The target is a PolyA polymerase family protein from Actinomycetota, possibly a single domain of it.

Target sequence: MPDAAYDDLEARIAVLREAEELASIRPDLDGAQIMAELVMKPGPVVGETYRFLLDLRMERGPLGEKPARQALRSWWAVRGER

Starting antibody Fv, each chain numbered sequentially: VH: QVQLQESGAEVMKPGASVKISCKATGYTYENSSTEWVKQRPGHGLEWIGEIRPSIGLTYYNEKFKGKATFTADTSSNTAYMQLSSLTSEDSAVYYCARNYLLSEYWGQGTTLTVSS VL: DIELTQSPATLSVTPGDSVSLSCRASQSVEKYLHWYQQKSHESPRLLIKYASILMSGIPSRFSGSGSGTDFTLSINSVETEDFGMYFCQQRYRGTATFGGGTKLEIK

The predicted pose of the binder on its target:
């Protein structure tokens, strides 16, 4: 099985190489909003969540805070089942 | 080298349900999504929605809520779309596509004919 | 709902001509506008993503431009294999829509 972390990085690099303007995008939620929404503390999981939201932003553009929170909760539920 | 194989053509009666499959062979990204597209003769492409199993996201075009339901089996790398309460308006070719960022592949299409 | 209006509905050209196809969005989709080609009896094929990124394997005679609401697909020196339907698609904010398409046909 391929290492999903390396594959995701390669995919993101391909987009950034082709469209430098996408390199400056930020997720719809910042770290404080993520920690508040999921009731979590600072740590590696916040970074993982940040990257999920960034992927979603690269795929779909800015969702806005409310839809981003809904997506975040869905992602969190799937992650917890793992 | 990625290939998406959709299930074969279907002829169904009004009121029935049908489940169309979309199996990927070859390497696909874990975070890839499957989107579904409808095309009736003489019409353009109509986006039905998408499913991204790795992150638990499903988006439906509002027009297809209650009509289409997406599921996926990650162990077999297969996505499914169920269409319920079929009418003649559901007669179309249905495409699946697997995508992640700059990677995108399309199935060959599944023709659905709904006739009484 | 974001509507995409493609024009013209049909372009009749001779191989070797250069053409531009227009896609206008009812509201800004930033760069989240993608171009597809569909030939008779084939699946759609992604040509351009994020308005201007040419997909791997697509000939360099294809290019895309635009941002916000106004987008253009250009084909420099049309070849016989280019005839078919062209659709724009937006994927802005969670749902997606396709334009009505432009038919590129031989004159």
């Amino acid at each position: 099985m391929p290492d999903a972390a390396y594959d995701d990085l390669e995919a993101r690099i391909a987009v950034l190489r082709e469209a430098e303007e996408l390199a400056s995008i930020r997720p719809d939620l910042d770290g404080a909003q993520i920690m508040a929404e999921l009731v979590m503390k600072p740590g590696p999981v916040v970074g993982e969540t940040y990257r999920f939201l960034l992927d979603l932003r690269m795929e779909r553009g800015p969702l806005g805070e409310k839809p981003a929170r809904q997506a975040l909760r869905s992602w969190w539920a799937v992650r917890g089942e793992r | 080298q990625v290939q998406l194989q959709e299930s074969g053509a279907e002829v169904m009666k009004p009121g029935a349900s049908v489940k169309i499959s979309c199996k990927a062979t070859g390497y696909t990204y874990e975070n890839s999504s499957t989107e579904w597209v409808k095309q009736r003769p003489g019409h353009g492409l109509e986006w039905i929605g998408e499913i991204r199993p790795s992150i638990g996201l499903t988006y439906y075009n509002e027009k297809f809520k209650g009509k289409a339901t997406f599921t996926a089996d990650t162990s077999s790398n297969t996505a499914y779309m169920q269409l319920s309460s079929l009418t003649s308006e559901d007669s179309a070719v249905y495409y699946c596509a697997r995508n992640y960022l700059l990677s995108e592949y399309w199935g060959q299409g599944t023709t659905l004919t709904v006739s009484s | 709902d974001i509507e995409l209006t493609q024009s013209p509905a049909t372009l009749s050209v001779t191989p070797g001509d250069s053409v531009s196809l227009s896609c206008r969005a009812s509201q800004s989709v930033e760069k989240y506008l993608h171009w597809y080609q569909q030939k008779s009896h084939e699946s759609p094929r992604l040509l351009i993503k994020y308005a201007s990124i040419l997909m791997s394997g697509i000939p360099s005679r294809f290019s895309g431009s635009g941002s916000g609401t106004d987008f253009t697909l250009s084909i420099n020196s049309v070849e016989t294999e280019d005839f078919g339907m062209y659709f724009c698609q937006q994927r802005y904010r969670g749902t997606a829509t396709f334009g009505g398409g432009t038919k590129l046909e031989i004159k």

All structures and outcomes here are computed rather than measured, so they are plausible but untested predictions from a structural model.

The first design makes heavy-chain R52I in CDR-H2, where the arginine forms a salt bridge with target E59. It ranks far worse than the starting design. The model cannot place the complex reliably, perhaps because isoleucine offers neither arginine's charge nor its reach.

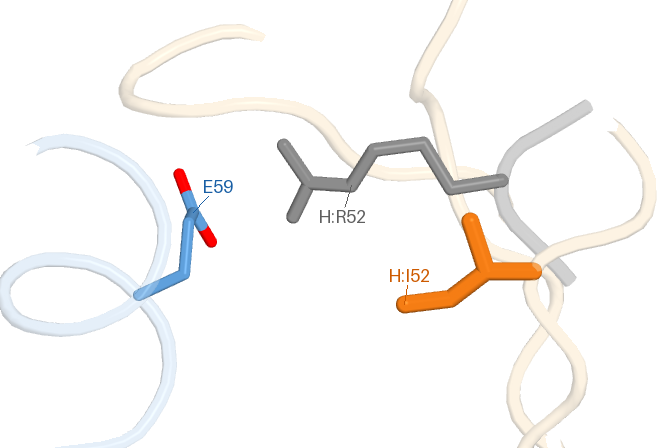
Heavy-chain R52I near target E59, with the old side chain gray, the new one orange and target residues blue. These views use one predicted model apiece and draw its polar contacts as dashes; a bond that most other predictions lack is treated as absent in the text.

Heavy-chain L57P/Y100R replaces a CDR-H2 leucine lying against target A71 and a CDR-H3 tyrosine that contacts A11 and hydrogen-bonds to D55. The pair is computed to be unfavorable. Proline only grazes A71 and S74, arginine finds no stable partner, and heavy-chain I55 loses target F52. Either mutation could be responsible.

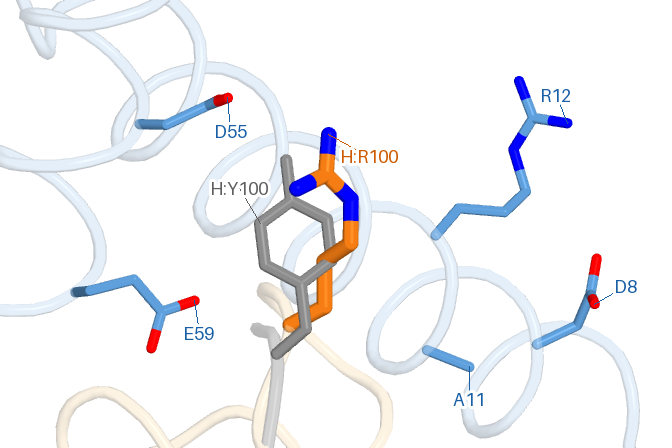
Heavy-chain Y100R with target D8, A11, R12, D55 and E59.

Light-chain Y92L removes a CDR-L3 ring resting on target P62. The result is a poorer predicted binder, with no dependable placement. Aromatic rings stack well on proline, and leucine may be an inadequate substitute.

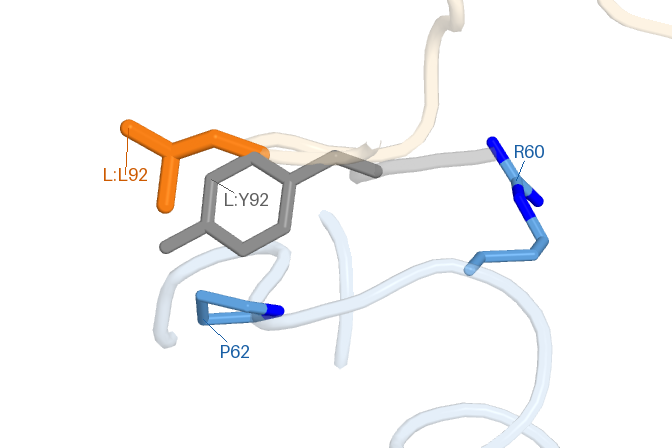
Light-chain Y92L beside target R60 and P62.

Next, heavy-chain I55Y/light-chain R93G alters a CDR-H2 isoleucine touching target F52 and W75 and a CDR-L3 arginine whose backbone hydrogen-bonds to R60. This ranks better and becomes the working design. Tyrosine lies against target F52, D55, L56 and W75, hydrogen-bonding to D55 and, backbone to backbone, to W75. Glycine adds to the backbone bonding with R60. Fuller coverage of the hydrophobic patch and a more pliable loop may each help, but their effects are not separated.

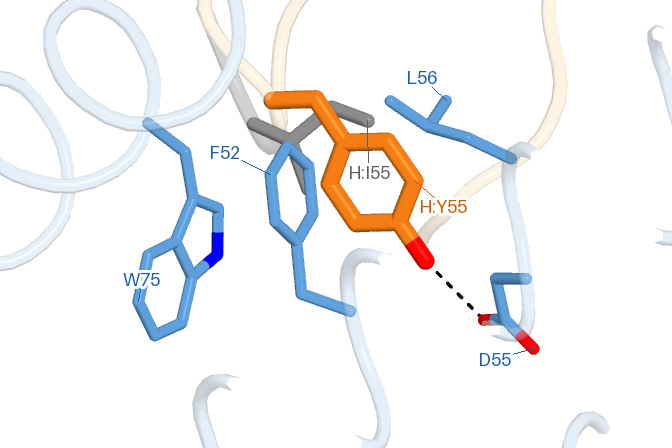
Heavy-chain I55Y among target F52, D55, L56 and W75.

Heavy-chain S54K lengthens a CDR-H2 residue that just brushes target W75 and V78. It ranks worse than the working design. The lysine approaches target R82, and repulsion may explain why neighboring heavy-chain Y55 loses its backbone bond to W75.

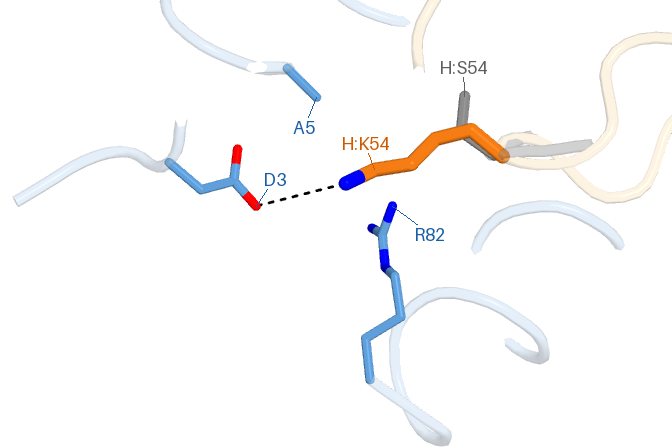
Heavy-chain S54K with target D3, A5 and R82.

Heavy-chain Y55I/light-chain K49Y exchanges the tyrosine on the target's F52 and W75 patch and a framework lysine at the fringe of E59. Predicted binding is far poorer, and the model settles on no clear arrangement. The starting design accommodated isoleucine here, so the reversion alone may not explain this.

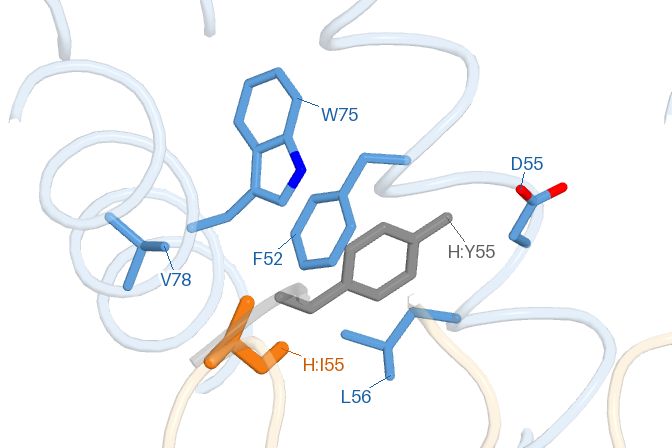
Heavy-chain Y55I with target F52, D55, L56, W75 and V78.

In heavy-chain L101F/light-chain Y50H, the original CDR-H3 leucine contacts target A11, R12, V15, M58 and E59, with a backbone bond to E59. The CDR-L2 tyrosine touches L22 and hydrogen-bonds to the M58 backbone. The combination is computed to be strongly unfavorable. Histidine preserves the tyrosine's contacts, whereas phenylalanine shifts to E10, A11 and A14 and loses E59, making it the likelier cause.

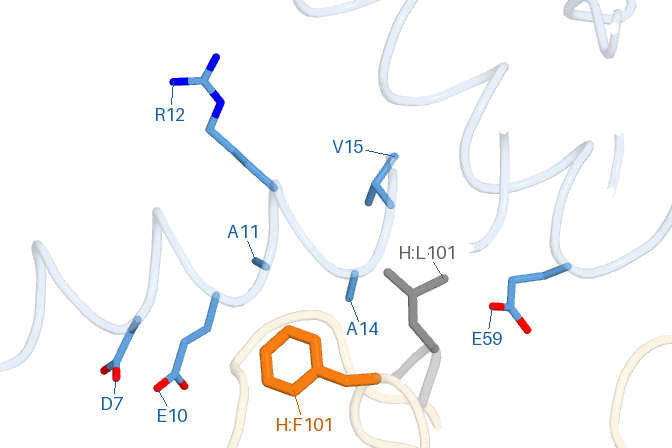
Heavy-chain L101F with target E10, A11, A14, V15 and E59.

Heavy-chain R52F revisits the CDR-H2 arginine, which in the working design only skims target L56 and E59. This is a better predicted binder and is carried forward. The ring lies against E59 and R60, and light-chain G93 gains a backbone bond to P62, although heavy-chain Y55 loses its bond to D55. With the salt bridge already absent, a flat ring against these long side chains probably offers more than a loosely placed charge.

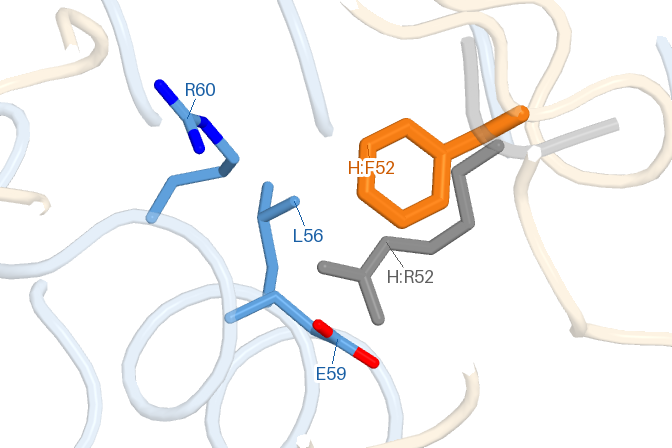
Heavy-chain R52F beside target L56, E59 and R60.

Heavy-chain Y100G/light-chain I53R changes a CDR-H3 tyrosine now marginally touching target D55 and E59 and a CDR-L2 isoleucine resting on E18 and L22. The design ranks worse. Glycine grazes R12, arginine makes only glancing contact with V15, E21 and L22, and backbone bonds to E59, R60 and W75 are lost. A looser loop or the lost hydrophobic contact could be the cause.

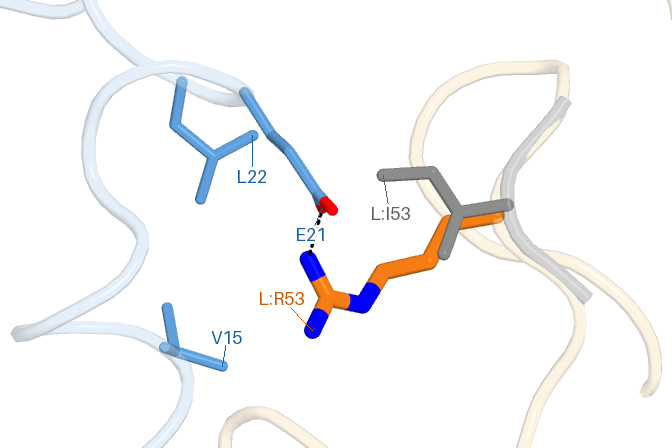
Light-chain I53R near target V15, E21 and L22, with the old binder superimposed on the new pose.

Heavy-chain F52L replaces the ring lying against target E59 and R60. It ranks far worse, and leucine holds no lasting contact. Taken with the isoleucine result, this suggests that hydrophobicity is insufficient and that the position needs the reach or flat face shared by phenylalanine and arginine.

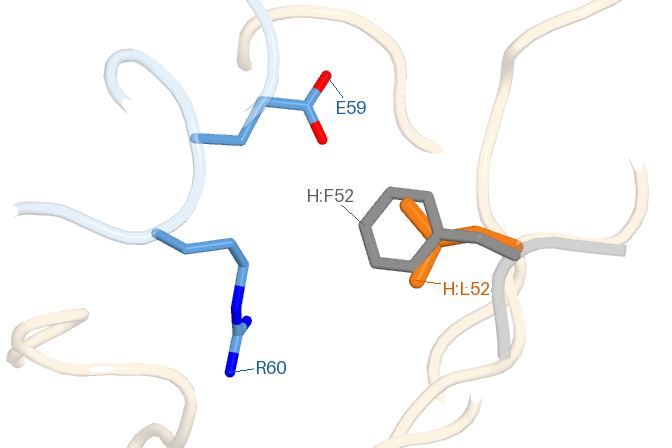
Heavy-chain F52L beside target E59 and R60.

Light-chain K31R/Y32I alters two CDR-L1 residues: a lysine salt-bridged to target E21, and a tyrosine that hydrogen-bonds to R57 and covers G61 and P62. Together they are computed to be unfavorable. Arginine retains the salt bridge and adds contact with L22, but isoleucine merely skirts R57, M58, E59 and G61. Despite new polar contacts elsewhere, loss of the ring and hydroxyl plausibly dominates.

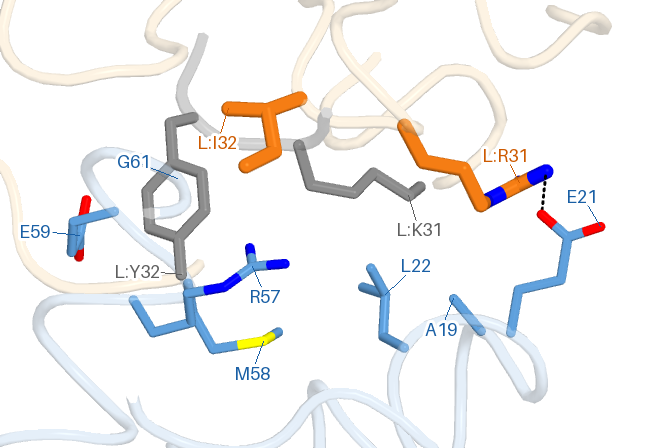
Light-chain K31R/Y32I with target E21, L22, R57, M58, E59 and G61.

Light-chain Y50Q removes the CDR-L2 ring that sits against target L22 and M58 and bonds to the M58 backbone. The design is a much poorer predicted binder. Glutamine hardly reaches L22, I25 and M58, and the bond disappears. Since histidine kept the L22 contact and the bond, a ring may be what positions the polar group.

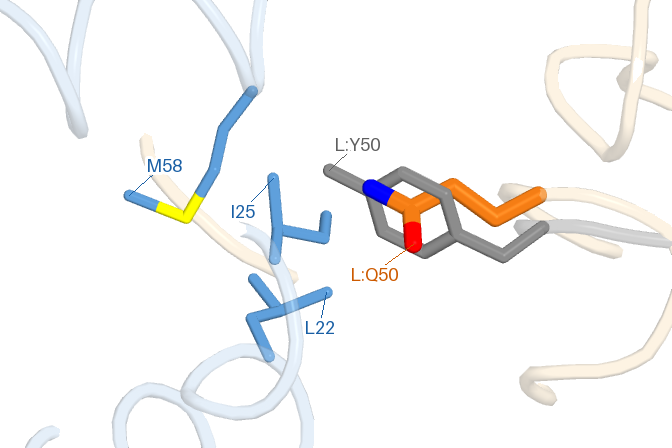
Light-chain Y50Q near target L22, I25 and M58, with the old binder overlaid on the new pose.

Heavy-chain Y100F/L101P changes the CDR-H3 tyrosine at the edge of target D55 and E59, along with the leucine that now contacts both and bonds to E59 through its backbone. It ranks worse. Phenylalanine has no consistent partner and proline only brushes R12. Proline lacks an amide hydrogen and restricts the loop, which may cost the E59 bond, though its effect is not isolated.

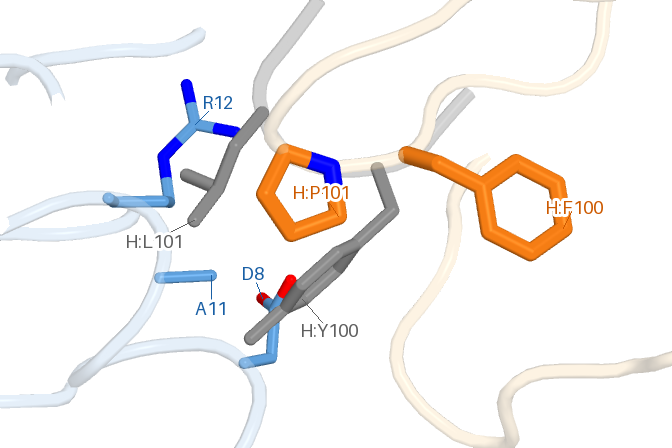
Heavy-chain Y100F/L101P near target D8, A11 and R12, with the old binder superimposed on the new pose.

With heavy-chain L57H/Y100K, the residues replaced are the CDR-H2 leucine against target L56 and A71 and the same peripheral tyrosine. The outcome is computed to be highly unfavorable. Histidine hydrogen-bonds to S74 and lysine pairs with D7, but backbone bonds to W75 and E59 disappear. The new polar contacts seem to draw the loops from a better fit.

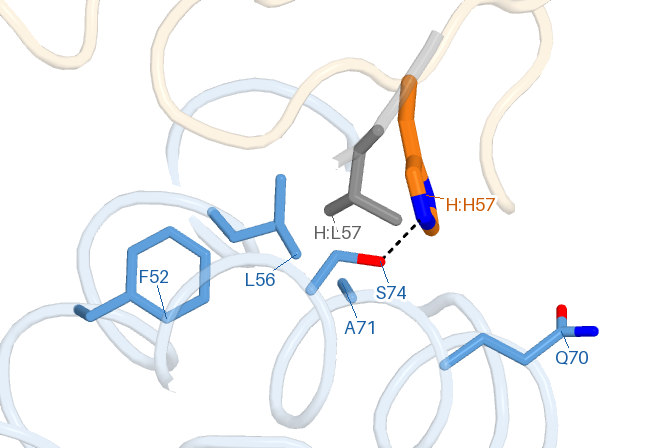
Heavy-chain L57H with target F52, L56, Q70, A71 and S74.

Heavy-chain L102Q/light-chain G93K substitutes a CDR-H3 leucine lightly touching target E59 and the CDR-L3 glycine whose backbone bonds to R60 and P62. This design ranks far worse. Glutamine makes no steady contact, while lysine keeps the P62 bond but loses R60. Glycine's flexibility may matter, although arginine bonded to R60 from this position, so the cause is uncertain.

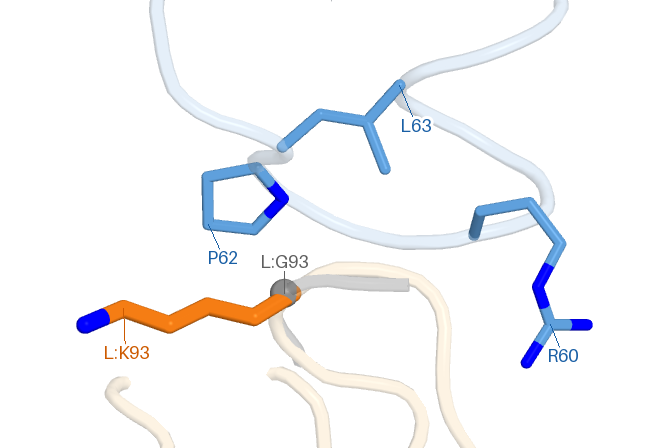
Light-chain G93K beside target R60, P62 and L63.

Heavy-chain L101F is then made alone, replacing the leucine against target D55 and E59. It gives a poorer predicted binder. The ring moves to M58, the E59 bond is lost, and backbone bonds to W75 and R60 go too. The bulkier side chain probably shifts the whole binder.

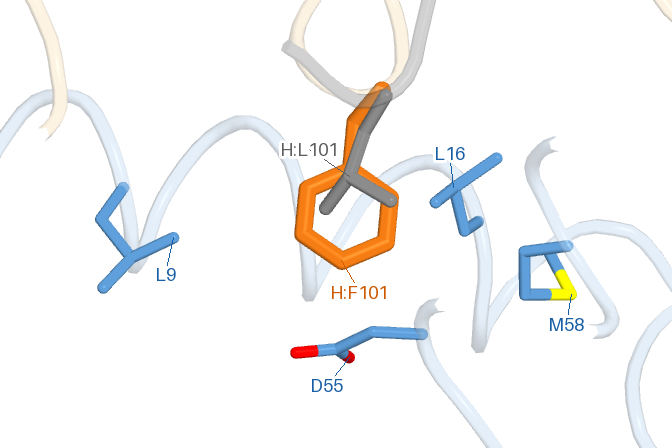
Heavy-chain L101F near target L9, L16, D55 and M58, with the old binder overlaid on the new pose.

Heavy-chain L57Y enlarges the CDR-H2 residue lying against target L56 and A71. It ranks far worse, and no reliable placement emerges. Given the proline and histidine designs, the site may suit leucine's particular nonpolar shape, though those both carried another mutation.

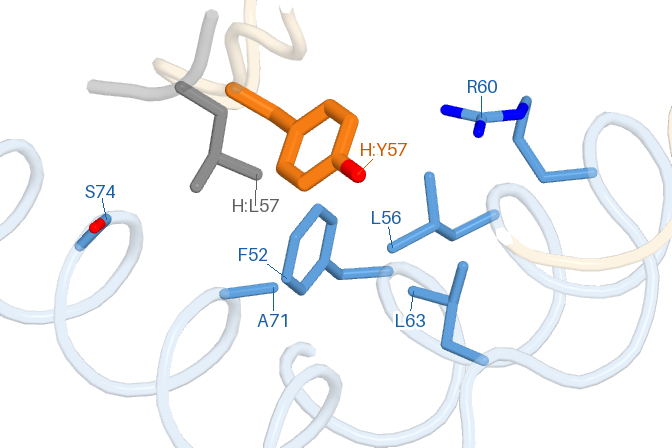
Heavy-chain L57Y among target F52, L56, R60, L63, A71 and S74.

The best design overall carries heavy-chain R52F/I55Y and light-chain R93G. It ranks far better than the start, and its interface is predicted with moderate confidence.

Final sequence: VH: QVQLQESGAEVMKPGASVKISCKATGYTYENSSTEWVKQRPGHGLEWIGEIFPSYGLTYYNEKFKGKATFTADTSSNTAYMQLSSLTSEDSAVYYCARNYLLSEYWGQGTTLTVSS VL: DIELTQSPATLSVTPGDSVSLSCRASQSVEKYLHWYQQKSHESPRLLIKYASILMSGIPSRFSGSGSGTDFTLSINSVETEDFGMYFCQQRYGGTATFGGGTKLEIK

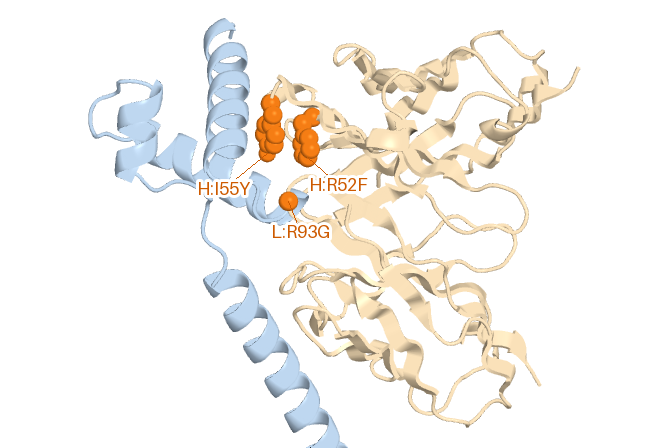
The final complex, with the target pale blue, the binder pale orange and side chains that differ from the start as orange spheres.

The predictions favor a binder that surrounds target residues 55 to 62 with rings and backbone hydrogen bonds. On the heavy chain, this means phenylalanine at 52 against target E59 and R60, tyrosine at 55 on target F52, L56 and W75, and leucines at 57 and 101, the latter bonding to E59 through its backbone. On the light chain, it means tyrosines at 32, 50 and 92, meeting target G61 and P62, L22 and M58, and P62 respectively, while the backbone around G93 holds R60 and P62. Salt bridges from heavy-chain E50 and E30 to target R60 and R82, and from light-chain K31 to E21, persist from start to finish, though none was removed to test its worth.

The model disfavors branched aliphatic side chains at heavy-chain 52, lysine at heavy-chain 54 near target R82, aromatic bulk at heavy-chain 57 or 101, and removal of the rings at light-chain 50 and 92. It also weighs against designs that gain peripheral polar contacts while giving up backbone bonds to the target.